# Substitutions in a minibinder against PTS lactose/cellobiose transporter subunit IIA

The target is PTS lactose/cellobiose transporter subunit IIA from Eubacteriales.

Target sequence: MAITQEQLEQACFQLISFSGAAKSDFLEAVEYAKSGDFPQAEAAVERGNEEYLQAHNAHFDLIQEEVNSENGLLTRLTLVHAEDQLAMAESTRILAEQLIELYRRLQK

Starting binder sequence: MSKEEKREVLRRTMLEKTDTATGETNRKLGKLFQKFKGSGDLEELVERALEIVKEHEEAAEEERRRR

Structure prediction before any mutation:
């Protein structure tokens, strides 16, 4: 049975929420690295990666629904926002890892 | 508020204000939406989500007052 618009919106909210959680954890990791607390920075990255995985899994379900439906998903602003939030979380992850490495080198 | 009004408020919140939510708030919302995926009572889901958002707003307001 095809996904309803309410189920699609719920999946988008899940994607937005976990992406936001991951982004927060990646930014927190940078703050720990800035303070020189690299064990806590790595712990925050790991939490962020777990939340990013949850967002990625929600996104994978949407990809499967798109591929398995005759006409794909009906795109609404909420879906566009959810995709943007996932992309922002991924970009934040990549930059956080670079910034943590930079702070590591500044401490020798 | 009617069911439809609550859902509209949640939709607007998710579109406009999730970038200001704390990581803890977003984690709670993500787990909630994941838990109710495909099998939950949508009215209960919306009410629970709005409670989580309201708790965040109250905590943020309280933090501002401490300064």
């Amino acid at each position: 049975m095809a996904i309803t618009q309410e189920q699609l919106e719920q999946a988008c909210f899940q994607l937005i929420s976990f992406s936001g959680a991951a982004k927060s954890d990646f930014l927190e990791a940078v703050e720990y690295a800035k303070s020189g607390d690299f064990p806590q920075a790595e712990a925050a990255v790991e939490r962020g990666n777990e939340e990013y995985l949850q967002a990625h899994n929600a996104h994978f379900d949407l990809i499967q629904e798109e591929v398995n439906s005759e006409n794909g998903l009906l795109t609404r602003l909420t879906l566009v926002h959810a995709e943007d939030q996932l992309a922002m979380a991924e970009s934040t992850r990549i930059l956080a890892e670079q910034l943590i490495e930079l702070y590591r080198r500044l401490q020798k | 508020m009617s069911k439809e009004e609550k859902r509209e408020v949640l939709r607007r919140t998710m579109l406009e204000k999730t970038d200001t939510a704390t990581g803890e708030t977003n984690r709670k919302l993500g787990k909630l939406f994941q838990k109710f995926k495909g099998s939950g009572d949508l009215e209960e889901l919306v009410e629970r989500a709005l409670e989580i958002v309201k708790e965040h707003e109250e905590a943020a307001e309280e933090e501002r007052r401490r300064r």

All structures and effects on binding are computed by a model rather than measured.

## 1. L42K

Q: What does L42K do in the binder's third helix?

A: The mutant ranks higher than the starting design. L42 rests against target E6, whereas K42 has no lasting contact, and binder R27 also stops touching target A21. The contacts do not explain the gain, though a polar-tipped side chain may suit this acidic neighbourhood. This mutant becomes the template, the design on which further substitutions are made.

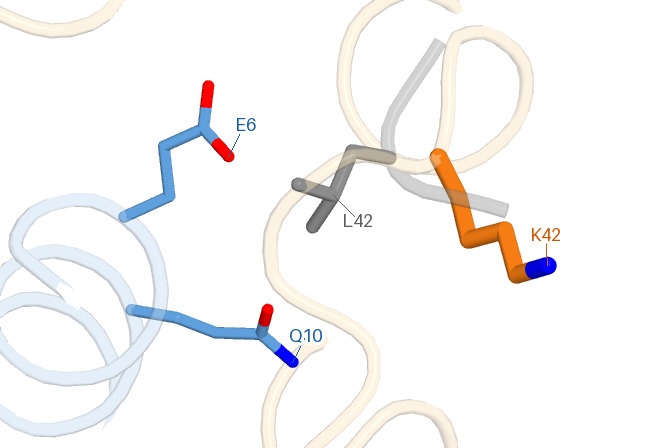
L42K beside target E6 and Q10, with the old side chain gray, the new one orange and target residues blue. These views use one predicted model apiece and draw its polar contacts as dashes; the text follows the consensus of the predictions, so the two can differ.

## 2. D19M and R27S

Q: How does the binder fare with D19M in helix 1 and R27S in helix 2?

A: Computed binding goes down sharply. D19 has no regular target partner, but R27 forms salt bridges with target D25 and E51, despite the nearby positive charge of target R47. The mutant cannot be placed reliably. Serine is too short and neutral to keep those bridges, a likely cause, although D19M may contribute.

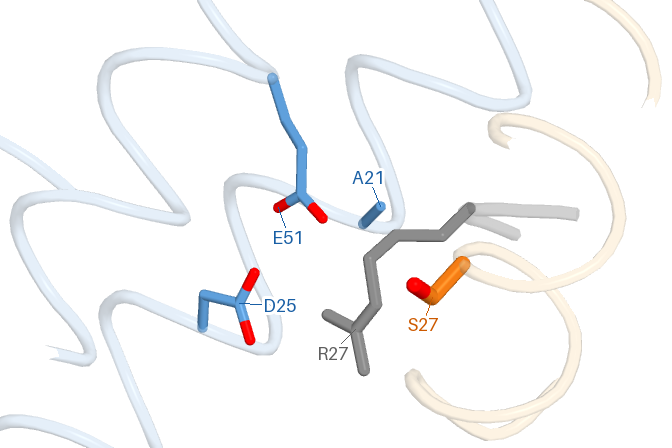
R27S with target A21, D25 and E51.

## 3. R27E

Q: What if R27E alone reverses the charge at that binder position?

A: The predicted loss is large, and no dependable binding arrangement emerges. Glutamate would face the acidic target D25 and E51, presumably turning attraction into repulsion.

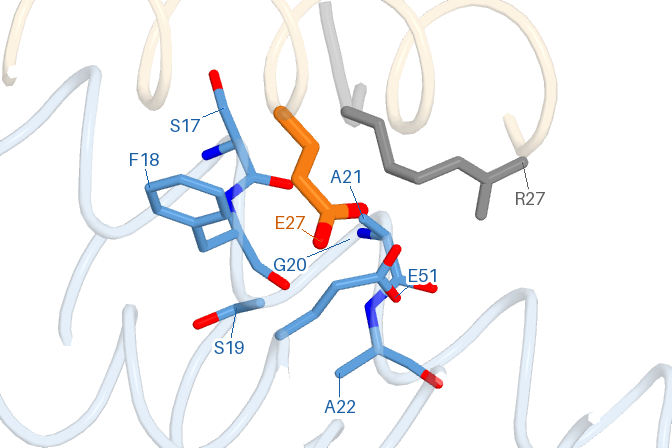
R27E laid onto the template's pose, with target S17 through A22 and E51.

## 4. R11G and F33Y

Q: What comes of pairing R11G in binder helix 1 with F33Y in helix 2?

A: This mutant ranks lower. In the template, R11 makes a salt bridge with target E9, and F33 lies against target Q10, F13 and Q14. The new contacts are uncertain. Glycine removes the charge and may loosen the helix, while tyrosine adds a hydroxyl that may fit poorly; either could be responsible.

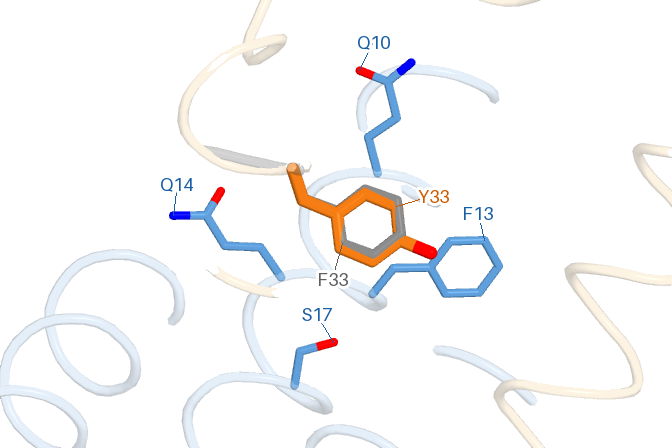
F33Y among target Q10, F13, Q14 and S17.

## 5. M14L and N26H

Q: How do M14L in binder helix 1 and N26H in helix 2 compare with the template?

A: The modelled interaction gets weaker. M14 nestles against target F13 and I16 and has a backbone hydrogen bond with target H81, while N26 meets target S17, G20 and A21. With the mutant's placement unresolved, one can only suggest that branched leucine or the larger histidine fits these surfaces less well.

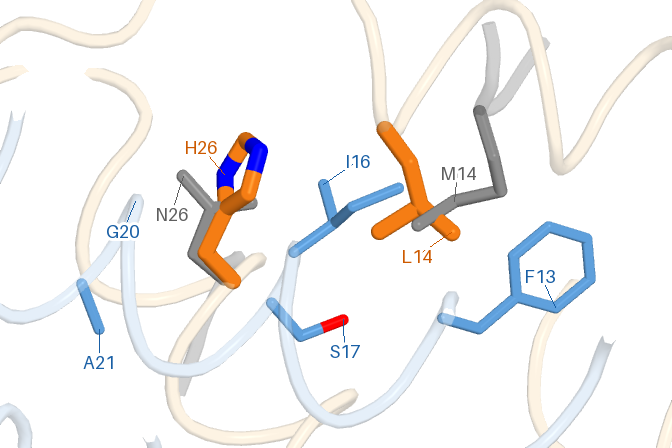
N26H and M14L with target F13, I16, S17, G20 and A21.

## 6. L29T

Q: What is the effect of L29T in binder helix 2?

A: The mutant is a far poorer predicted binder, with no well-defined position on the target. L29 only grazes target S17, so its contacts do not account for the drop. Threonine is smaller, more polar and less suited to helices, and may unsettle the binder's own fold.

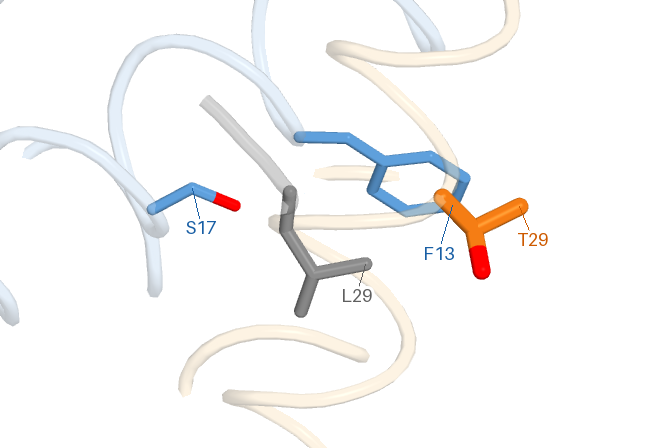
L29T overlaid on the template's pose, near target F13 and S17.

## 7. G23Q and R27H

Q: What happens when binder helix 2 takes G23Q and R27H?

A: Computed binding falls steeply. G23 lies just within reach of target A21 and S24, where glutamine may be crowded. Histidine, shorter than arginine and mostly neutral, is unlikely to maintain the bridges to target D25 and E51. Both ideas are inferences, as the mutant's modelled complex is unreliable.

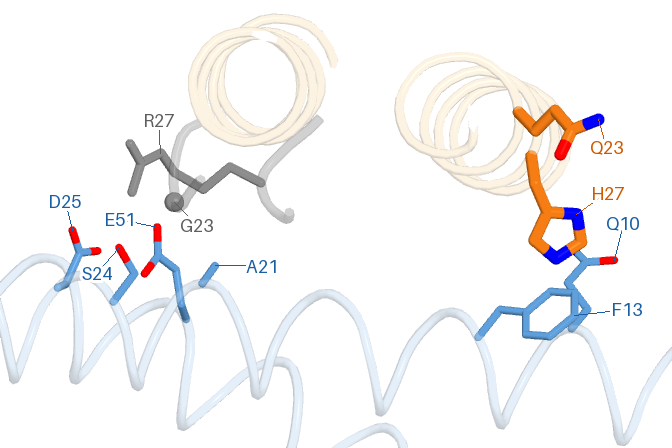
R27H and G23Q laid onto the template's pose, with target residues including A21, S24, D25 and E51.

## 8. L29I and G38L

Q: Where does the binder stand with L29I in helix 2 and G38L in the following loop?

A: It ranks far lower, and how it would dock is unclear. L29 merely brushes target S17 and G38 has no consistent contact, so the cause may be internal. Isoleucine branches closer to the backbone than leucine, and the loop may need glycine's flexibility.

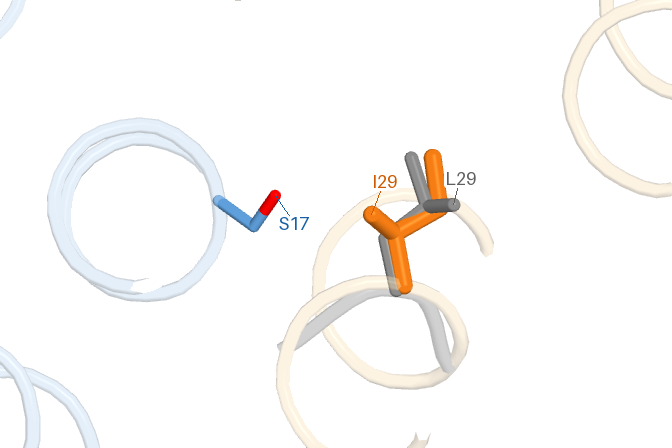
L29I beside target S17.

## 9. G40Y

Q: What does G40Y do in the same binder loop?

A: Predicted binding is essentially unchanged. G40 has no steady partner, and the tyrosine reaches target Q7, so an added contact need not bring a gain. The template still carries only L42K.

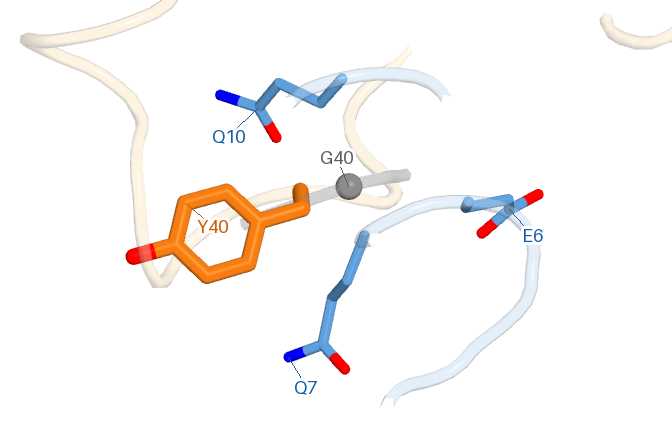
G40Y with target E6, Q7 and Q10.

## 10. L29N and S39N

Q: What follows from L29N in binder helix 2 together with S39N in the loop?

A: The modelled interaction becomes much weaker, with no trustworthy picture of the complex. Neither original residue has much contact with the target. As with threonine, a polar asparagine at position 29 may disturb the binder's packing, though the effect of S39N cannot be separated out.

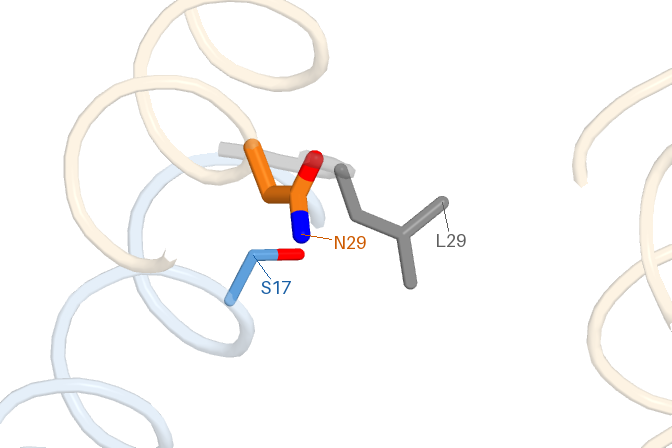
L29N superposed on the template's pose, beside target S17.

## 11. L10R and R11Y

Q: How does the binder respond to L10R and R11Y in helix 1?

A: There is a large predicted loss. L10 normally leans on target F13, and R11 pairs with target E9. The mutant's contacts cannot be read with confidence, but it puts a charge in place of a hydrophobic contact and a neutral ring in place of a salt bridge, either of which could be costly.

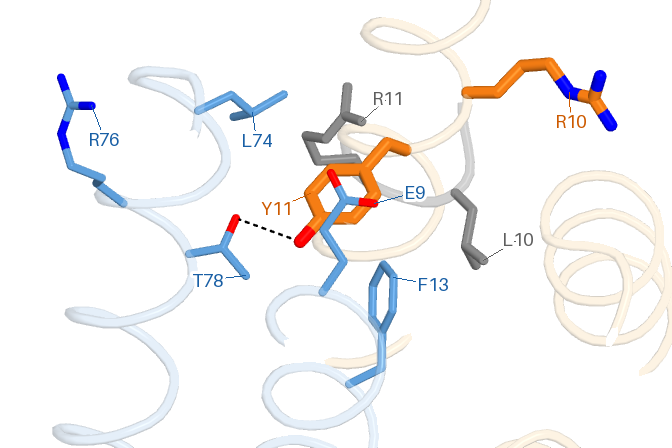
R11Y and L10R with target E9, F13, L74, R76 and T78.

## 12. L29Q and G30Y

Q: What about the neighbouring substitutions L29Q and G30Y in binder helix 2?

A: The mutant ranks far below the template and finds no convincing bound position. G30 lightly touches target Q14, S17 and F18, so a tyrosine may lack room. The loss of L29, already damaging in L29T, could also explain the result.

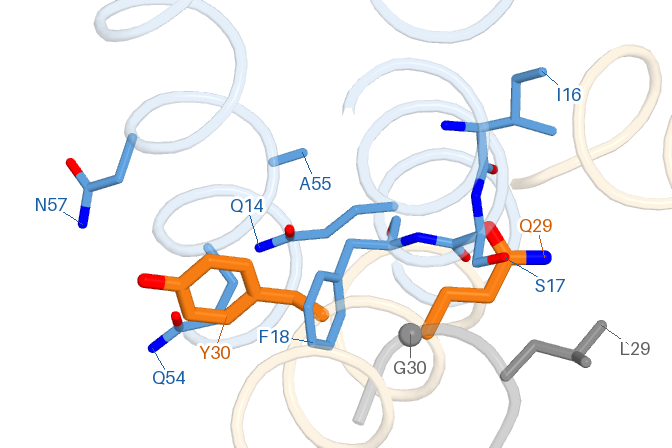
G30Y and L29Q laid onto the template's pose, with target residues including Q14, S17, F18 and Q54.

## 13. K37Y and K42Y

Q: What happens with K37Y in the binder's loop and K42Y in helix 3?

A: Computed binding goes up. Position 37 trades a salt bridge with target D61 for packing against target Q7, Q10 and A11. Where K42 has no lasting contact, Y42 lies on target E6 and Q10 and hydrogen bonds to target E9.

The backbone hydrogen bonds from binder F33 and F36 to target Q10 disappear, but the broad, polar-tipped rings may more than compensate by covering this target helix. Neither can be credited alone, and both enter the template.

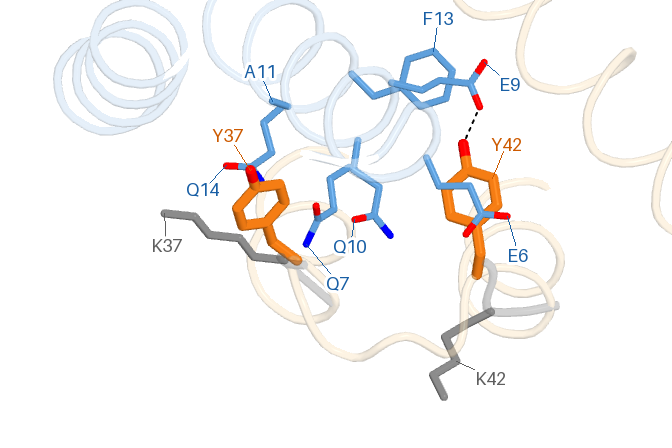
K37Y and K42Y with target residues including E6, Q7, E9, Q10 and A11.

## 14. A21F and L45E

Q: How does the binder fare with A21F in its first loop and L45E in helix 3?

A: It is a better predicted binder. Binder position 21 has no steady target contact as either alanine or phenylalanine. E45 keeps leucine's packing against target Q10 and adds a hydrogen bond to it. Binder F36 regains its backbone bond to that glutamine, while binder Y42 loses its bond to target E9.

Pairing a carboxylate with the glutamine's amide is a plausible source of the gain, but A21F could act indirectly. The template takes both substitutions.

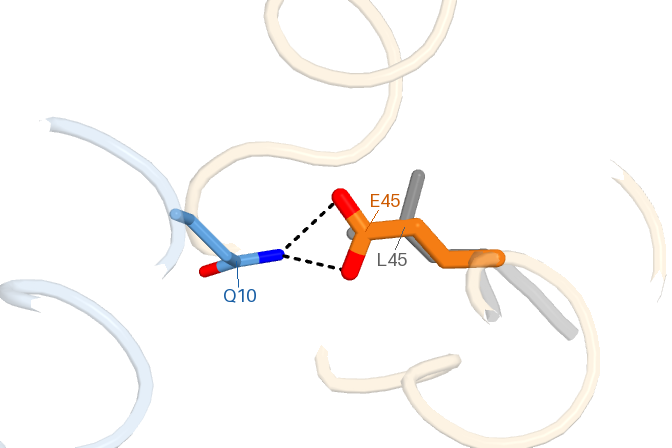
L45E beside target Q10.

## 15. R27I and G30W

Q: What do R27I and G30W do together in binder helix 2?

A: The modelled interaction gets much weaker. I27 touches target A21 but gives up the salt bridges to target D25 and E51. W30 spreads across target F18, A21, E51 and Q54, where glycine makes only light contact. Binder N26 gains hydrogen bonds to target G20 and S24, as does binder Y42 to target E9, while binder T18, Q34 and Y37 lose packing on target I16, Q14 and Q7, respectively.

The new contacts apparently cannot replace the bridges, or the bulky tryptophan may shift the binder out of place. Neither substitution is kept.

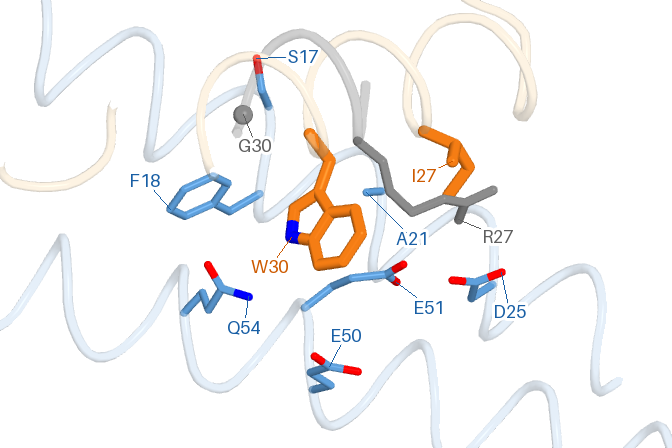
G30W and R27I with target residues including F18, A21, D25, E51 and Q54.

## 16. R7T and F33R

Q: What results from R7T in binder helix 1 and F33R in helix 2?

A: The mutant ranks far lower. R7 forms salt bridges with target E6 and E9, and F33 sits against target F13 and Q14. No reliable complex is predicted, but threonine presumably forfeits the bridges, and arginine brings a charge to an aromatic contact. The template stays as it is.

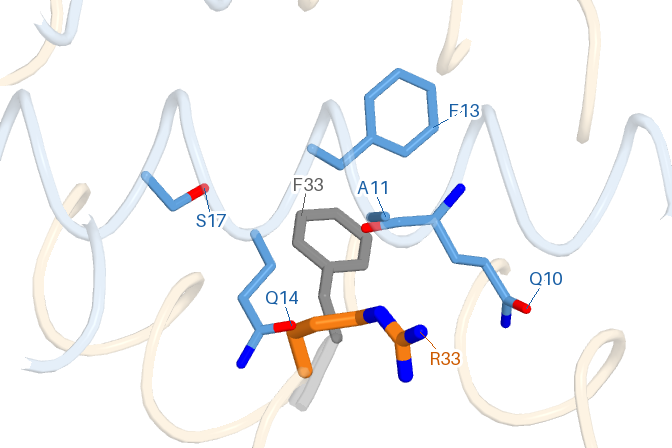
F33R with target Q10, A11, F13, Q14 and S17.

## The resulting design and what the target asks of a binder

The best design is mutant 14, which carries A21F, K37Y, L42Y and L45E relative to the start and ranks far above it.

Final binder sequence: MSKEEKREVLRRTMLEKTDTFTGETNRKLGKLFQKFYGSGDYEEEVERALEIVKEHEEAAEEERRRR

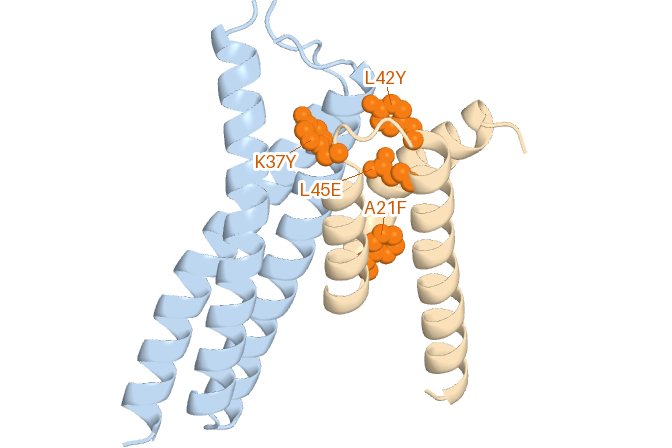
The whole final complex, with the target pale blue, the binder pale orange and side chains that differ from the start as orange spheres.

The predictions favor long, positive binder side chains opposite the target's acidic patches: R27 at target D25 and E51, and R7 and R11 at the patch formed by target E6 and E9. Between these, hydrophobic binder L10, M14 and F33 surround target F13, and compact binder N26 meets target S17, G20 and A21. Of these positions, only R27 is tested alone.

Around target Q10, the predictions favor side chains able both to pack and to hydrogen bond, with tyrosines at binder positions 37 and 42 and glutamate at 45, although each arrives in a paired substitution.

They disfavor replacing binder R27, or L29 despite its scant target contact. Mutants that enlarge binder G23, G30 or G38, or put arginine beside target F13, also rank far lower, though always with a second substitution that may share the blame.